The starting design was a 64-residue minibinder with three helices, modelled against a putative acetyltransferase from Leptospira, or possibly one domain of it.

Target sequence: MEPIGHGYTIERITNPTDSLQEDLWLRLHEYSISKLGDKSLESKEFFAILVKEGDTLIAASLCYLFFKGLNLQLLWVAEDKRGQDLGTKLLKEIESEAIKLGATLIFGYSFGFQAPKFYLKLGYEEVGQIPNYPEGQNCYFLCKKLTNNSP

Starting binder: MTKKDIRLALRVEKKIAEGQFDGNLELSAEDMEIYVKVLREAVKESPGEEFPNYESLLLRALRQ

The binder's second helix lay across the target's strands, with Met32, Tyr35, Val36, Leu39 and Val43 covering a largely hydrophobic surface that included target Phe46, Ala48, Leu50, Leu57 and Leu62. The following loop reached target Trp25, Tyr64, Phe66 and Phe67. Salt bridges joined binder Glu33 to target Lys52 and binder Arg63 to target Asp18. Every structure and binding effect here came from computation, not experiment.

## Variant 1: positions 21, 33, 54 and 60

Lysine in place of Phe21, tyrosine in place of Glu33, and phenylalanine in place of both Tyr54 and Arg60 were predicted to weaken binding greatly. The variant had no reliable placement on the target. Tyrosine could not reproduce the salt bridge to target Lys52, and phenylalanine lacked the hydroxyl Tyr54 offered target Gln73. Either loss may have mattered. The start remained the running best.

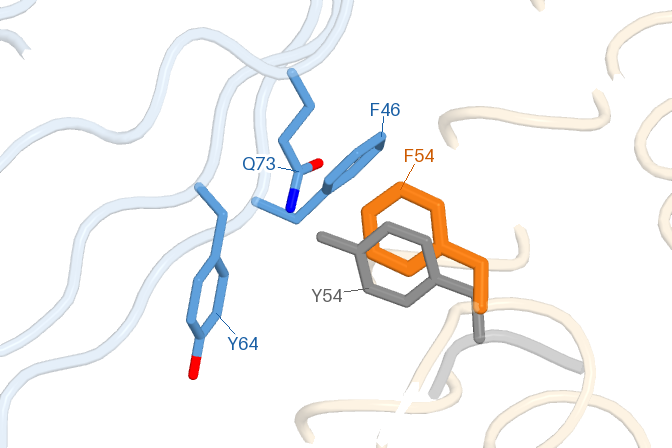
Phenylalanine in place of Tyr54, overlaid on the earlier pose near target Phe46, Tyr64 and Gln73, with the old side chain gray, the new one orange and target residues blue. Only one of the repeated predictions is pictured each time, with dashes for its possible hydrogen bonds; only those that persist from model to model count as bonds in the text.

## Variant 2: positions 27 and 49

With valine in place of Leu27 and glutamine in place of Glu49, predicted affinity increased. Position 27 still only grazed target Leu57, and Gln49 kept both the packing on target Trp25 and the backbone hydrogen bond to target Tyr64. The gains appeared nearby, where the backbones of binder Gly23 and Gly48 formed hydrogen bonds to target Trp76 and His29, respectively. The loops may have settled more favorably. Both edits entered the running best.

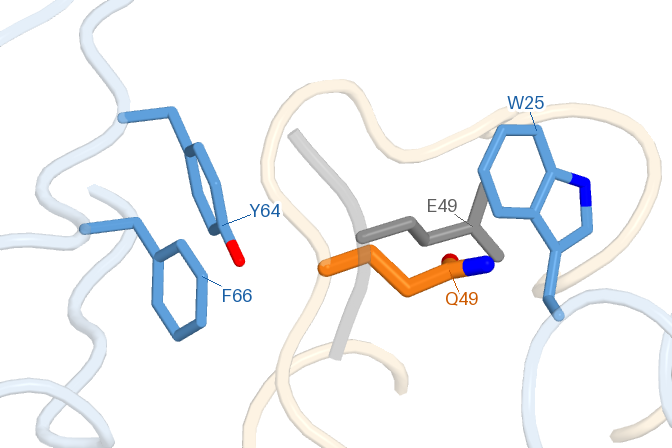
Glutamine in place of Glu49, beside target Trp25, Tyr64 and Phe66.

## Variant 3: positions 20, 33, 47 and 50

Glutamate in place of both Gln20 and Pro47, tryptophan in place of Glu33 and lysine in place of Glu50 were expected to reduce affinity sharply. The pose became uncertain, and the edits were dropped. Binder Gln20 had hydrogen-bonded to the backbone of target Gln73, and glutamate lacks its amide donor. The salt bridge to target Lys52 was again forfeited, along with the proline that had rested on target Leu26.

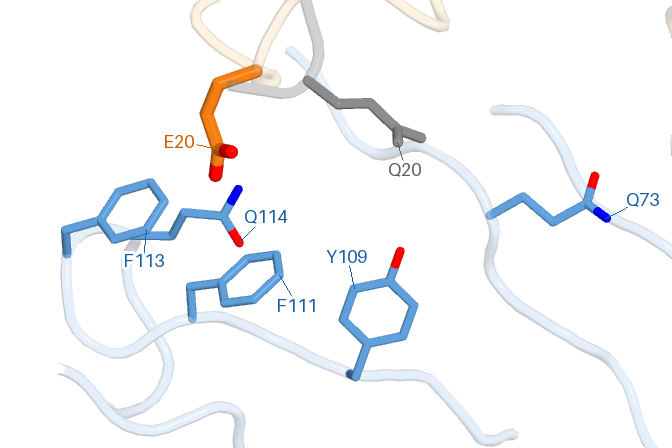
Glutamate in place of Gln20, overlaid on the earlier pose near target Gln73, Tyr109 and Gln114.

## Variant 4: positions 32, 35, 39 and 59

This variant carried tryptophan in place of both Met32 and Tyr35, valine in place of Leu39 and glutamate in place of Leu59. It was predicted to bind far worse and was discarded, with no dependable pose. Binder Met32 had fitted against target Leu50 and Leu57, and Tyr35 against target Leu62. Two bulky indoles may have crowded that surface, while valine shortened the reach toward target Phe46.

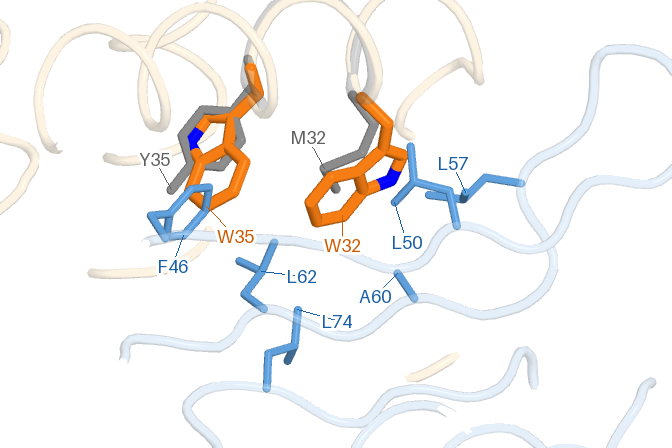
Tryptophan in place of Met32 and Tyr35, overlaid on the earlier pose near target Leu50, Leu57 and Leu62.

## Variant 5: positions 20, 32, 43 and 59

Methionine in place of Gln20, glycine in place of Met32, and phenylalanine in place of both Val43 and Leu59 were predicted to be strongly deleterious. No trustworthy pose emerged, and none was kept. Glycine removed the side chain covering target Leu50 and Leu57, and it also tends to destabilize helices. Methionine gave up the polar amide at position 20, and phenylalanine may have been too large where Val43 met target Lys44, Phe46 and Tyr64.

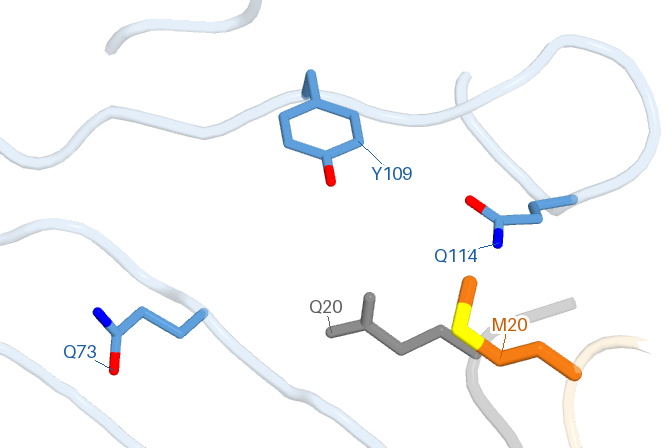
Methionine in place of Gln20, overlaid on the earlier pose near target Gln73, Tyr109 and Gln114.

## Variant 6: positions 39 and 49

Given methionine in place of Leu39 and glutamate in place of Gln49, the binder was predicted to bind worse. Met39 still lay against target Phe46. Glu49 held the backbone bond to target Tyr64 but lost the packing on target Trp25. Glutamate had made that contact in the starting design, so its charge alone did not explain the loss. The running best was unchanged.

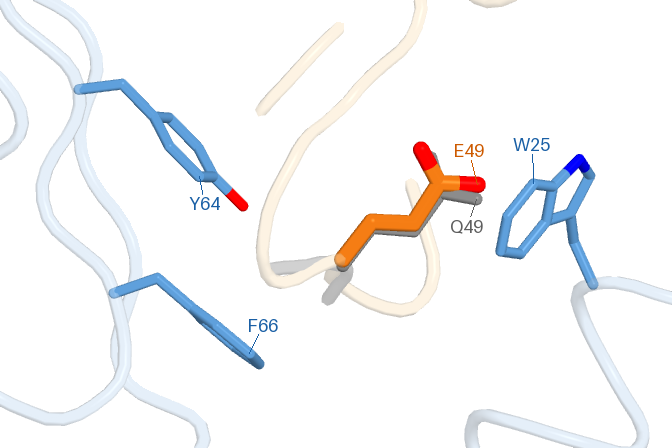
Glutamate in place of Gln49, beside target Trp25, Tyr64 and Phe66.

## Variant 7: positions 47 and 50

Predicted affinity decreased with asparagine in place of Pro47 and arginine in place of Glu50. Arg50 lay against target Phe66 and Phe67, as glutamate had. Asn47 exchanged packing on target Leu26 for a hydrogen bond to the backbone of target Glu22. That bond may have been poor compensation for proline's rigidity and nonpolar surface, although the charge reversal could also have contributed. Neither edit was retained.

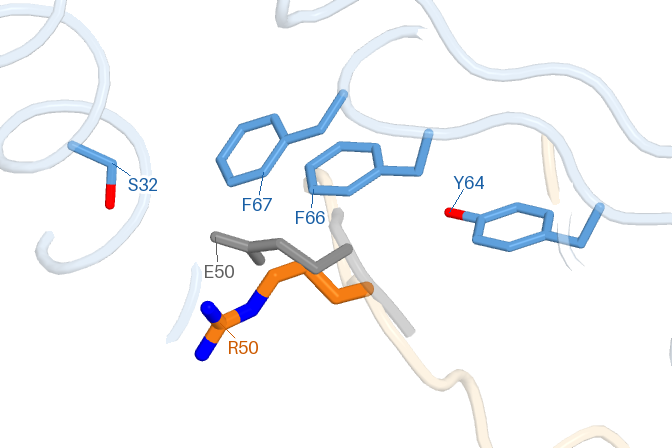
Arginine in place of Glu50, beside target Tyr64, Phe66 and Phe67.

## Variant 8: positions 39, 43, 50 and 59

Isoleucine in place of both Leu39 and Val43, proline in place of Glu50 and glutamate in place of Leu59 were expected to enhance affinity. Ile39 stayed on target Phe46. Ile43, one carbon larger than valine, kept its packing partners and added a backbone hydrogen bond to target Lys44. Pro50 touched target Phe66 but not Phe67, and may have stiffened the loop. Glu59 gave up leucine's contact with target Asp18.

Elsewhere, binder Ala29 and Glu30 engaged target Asp55, while binder Tyr35 loosened from target Leu62. No single edit could be credited, and all four joined the running best.

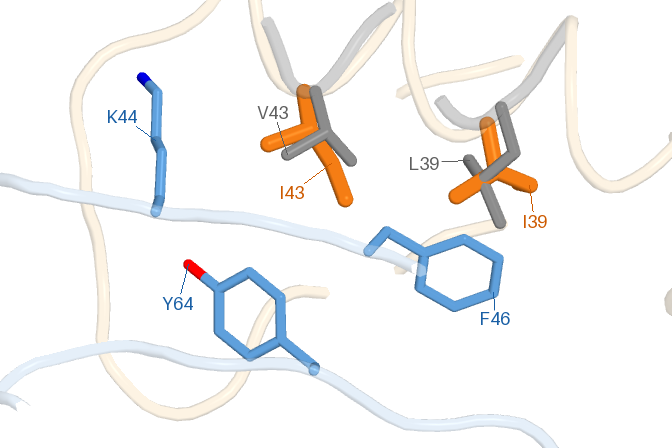
Isoleucine in place of Val43 and Leu39, beside target Lys44, Phe46 and Tyr64.

## Variant 9: positions 30, 35, 49 and 50

Arginine in place of Glu30, phenylalanine in place of Tyr35, tyrosine in place of Gln49 and glycine in place of Pro50 were predicted to weaken binding. Arg30 kept the backbone bond to target Asp55, and position 35 remained marginal. The loop, however, rearranged. Tyr49 left target Trp25 for His29, Gly50 took over the bond to target Tyr64 but lost Phe66, and binder Pro47 lost target Leu26. New packing by binder Phe51 apparently did not compensate, and the variant was set aside.

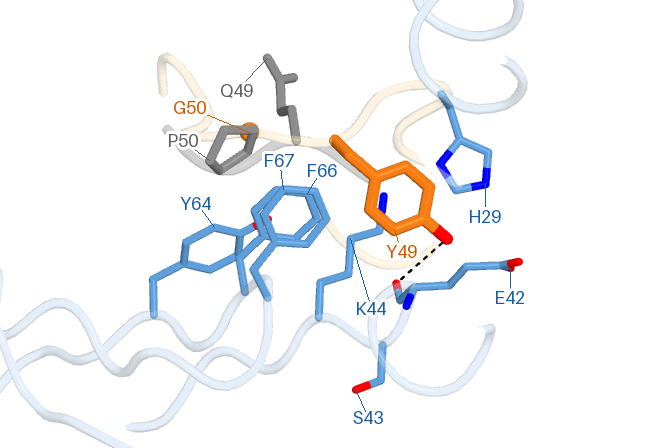
Tyrosine in place of Gln49 and glycine in place of Pro50, near target His29, Tyr64 and Phe66.

## Variant 10: positions 54 and 63

Glutamine in place of Tyr54, paired with lysine in place of Arg63, was predicted to be deleterious. Gln54 preserved the hydrogen bond to target Gln73 but lost the ring's packing against it and target Phe46. Lys63 touched target Asp18 without forming a salt bridge. Each edit thus seemed to reproduce only part of the original residue's role, and neither was kept.

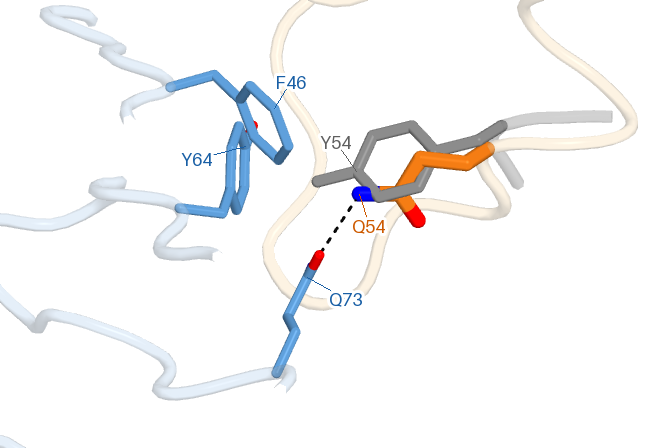
Glutamine in place of Tyr54, beside target Phe46, Tyr64 and Gln73.

## Variant 11: positions 48 and 50

With alanine in place of Gly48 and glutamate in place of Pro50, predicted affinity decreased steeply. The binder could not be placed with confidence, so the running best stood. Glutamate at position 50 had suited earlier poses, which cast suspicion on alanine. Glycine can adopt backbone angles that other residues resist, and the bond to target His29 may have required them.

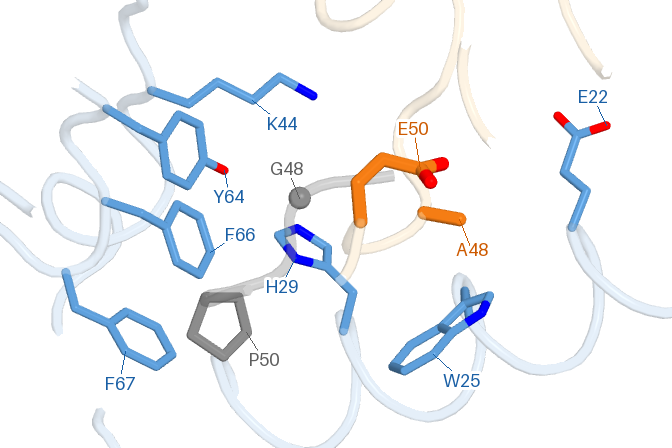
Glutamate in place of Pro50 and alanine in place of Gly48, overlaid on the earlier pose near target Trp25, His29 and Phe66.

## Variant 12: positions 36, 40, 46 and 49

Lysine in place of Val36, tryptophan in place of Arg40, glutamate in place of Ser46 and isoleucine in place of Gln49 were predicted to weaken binding severely. The variant lacked a credible pose and was dropped. Lysine brought charge to a nonpolar contact with target Phe46 and Ala48. Binder Arg40 had formed a salt bridge with target Glu45 while packing on target Phe46 and hydrogen-bonding to its backbone, a combination tryptophan could not supply.

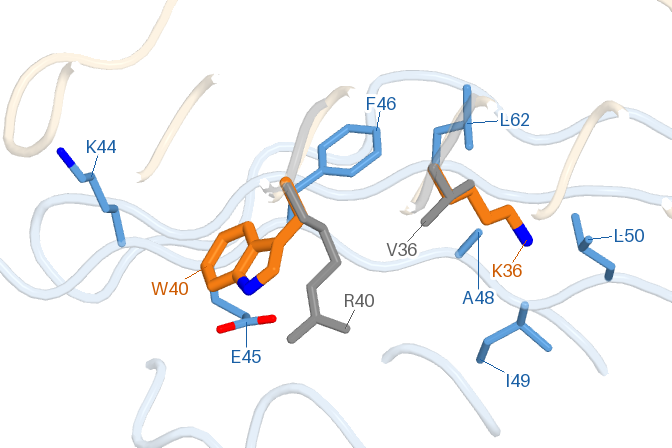
Tryptophan in place of Arg40 and lysine in place of Val36, overlaid on the earlier pose near target Glu45, Phe46 and Ala48.

## Variant 13: positions 23, 27, 28 and 36

Glutamine in place of both Gly23 and Ser28, leucine in place of Val27 and methionine in place of Val36 were expected to reduce affinity greatly. Gln23 lost the backbone bond to target Trp76, although binder Leu25 gained one and Leu27 packed on that ring. Met36 kept target Ala48 but lost Phe46, and binder Ala29 and Glu30 disengaged from target Asp55. The shifted loop and helix apparently fitted less well, and the edits were not retained.

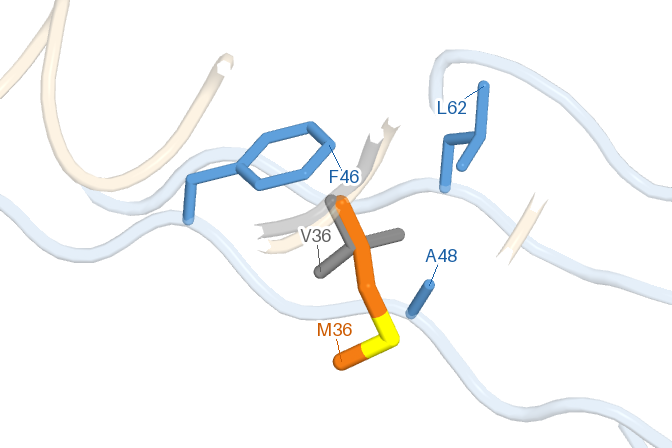
Methionine in place of Val36, beside target Phe46, Ala48 and Leu62.

## Variant 14: positions 16 and 30

Valine in place of Ile16 and lysine in place of Glu30 were predicted to be roughly neutral. Val16 packed on target Leu62, which isoleucine had only brushed. Lys30 removed the like-charge pairing with target Asp55 and kept the backbone bond, but formed no salt bridge. Glutamate, arginine and lysine had all made that bond, suggesting that the backbone mattered more than the charge. The running best stayed.

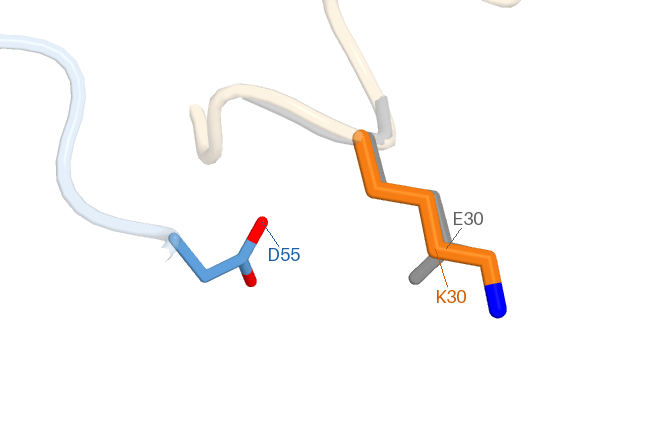
Lysine in place of Glu30, beside target Asp55.

## Variant 15: positions 25, 48, 50 and 52

Glycine in place of Leu25, alanine in place of Gly48, aspartate in place of Pro50 and lysine in place of Pro52 yielded a variant predicted to bind far worse. Its position was unresolved, and it was discarded. The edits removed the leucine on target Trp76 and the prolines on target Phe66 and Tyr64. Alanine at position 48 again accompanied an uncertain pose, though it was never tested alone.

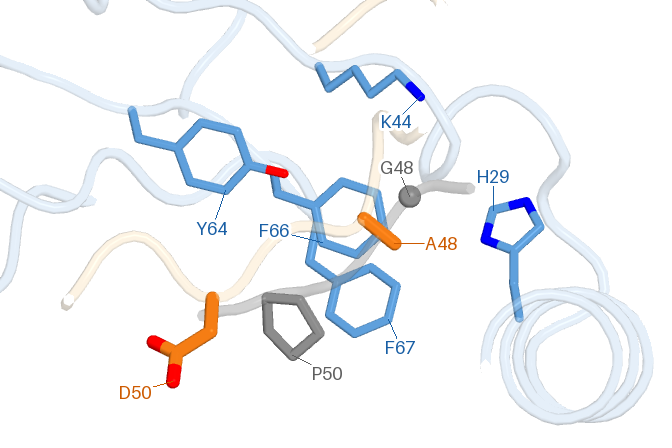
Aspartate in place of Pro50 and alanine in place of Gly48, overlaid on the earlier pose near target His29, Tyr64 and Phe66.

## Variant 16: positions 16 and 21

Predicted affinity barely changed with valine in place of Ile16 and isoleucine in place of Phe21. Val16 again met target Leu62, while Ile21 only skimmed target Phe111, Phe113 and Gln114, where phenylalanine had held no stable contact. Added contact from the first helix seemed to bring little, and neither edit was carried forward.

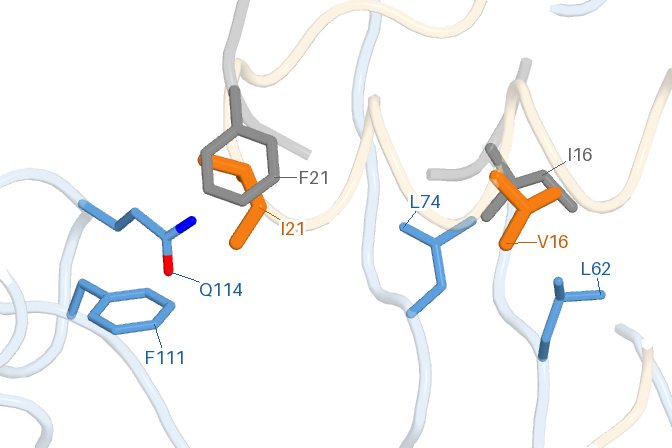
Valine in place of Ile16 and isoleucine in place of Phe21, near target Leu62, Phe111 and Gln114.

## The final design

The overall best was variant 8, carrying Val27, Ile39, Ile43, Gln49, Pro50 and Glu59. It had a confidently modelled interface and was predicted to bind far better than the start.

Final binder: MTKKDIRLALRVEKKIAEGQFDGNLEVSAEDMEIYVKVIREAIKESPGQPFPNYESLLERALRQ

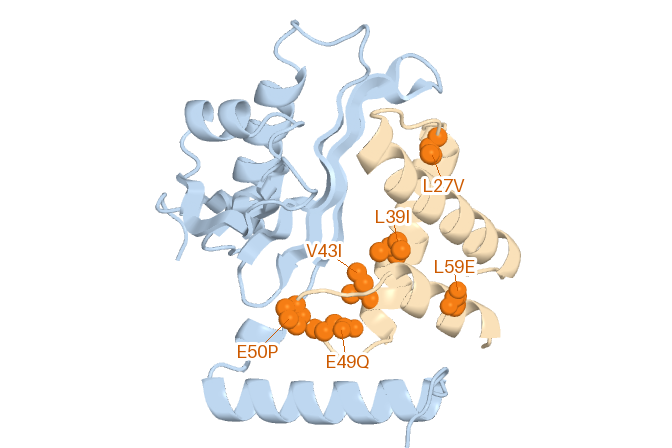
The final complex, with the target pale blue, the binder pale orange and side chains that differ from the start as orange spheres.

The predictions favored medium-sized hydrophobic side chains along the binder's second helix: Met32 on target Leu50 and Leu57, and branched Val36, Ile39 and Ile43 around target Phe46. They also favored salt bridges from binder Glu33, Arg40 and Arg63 to target Lys52, Glu45 and Asp18, respectively, and a tyrosine at binder position 54 to combine packing with a hydrogen bond to target Gln73.

In the binder's loops, the preferred pattern was Gly23 and Leu25 at target Trp76, glycine at 48 by target His29, glutamine at 49 on target Trp25, and prolines at 47, 50 and 52 against nonpolar target side chains. With the caution that edits always came in groups, the predictions argued against large aromatics or charge in the helix's hydrophobic contacts, giving up the salt bridges, and replacing the loop glycines or prolines.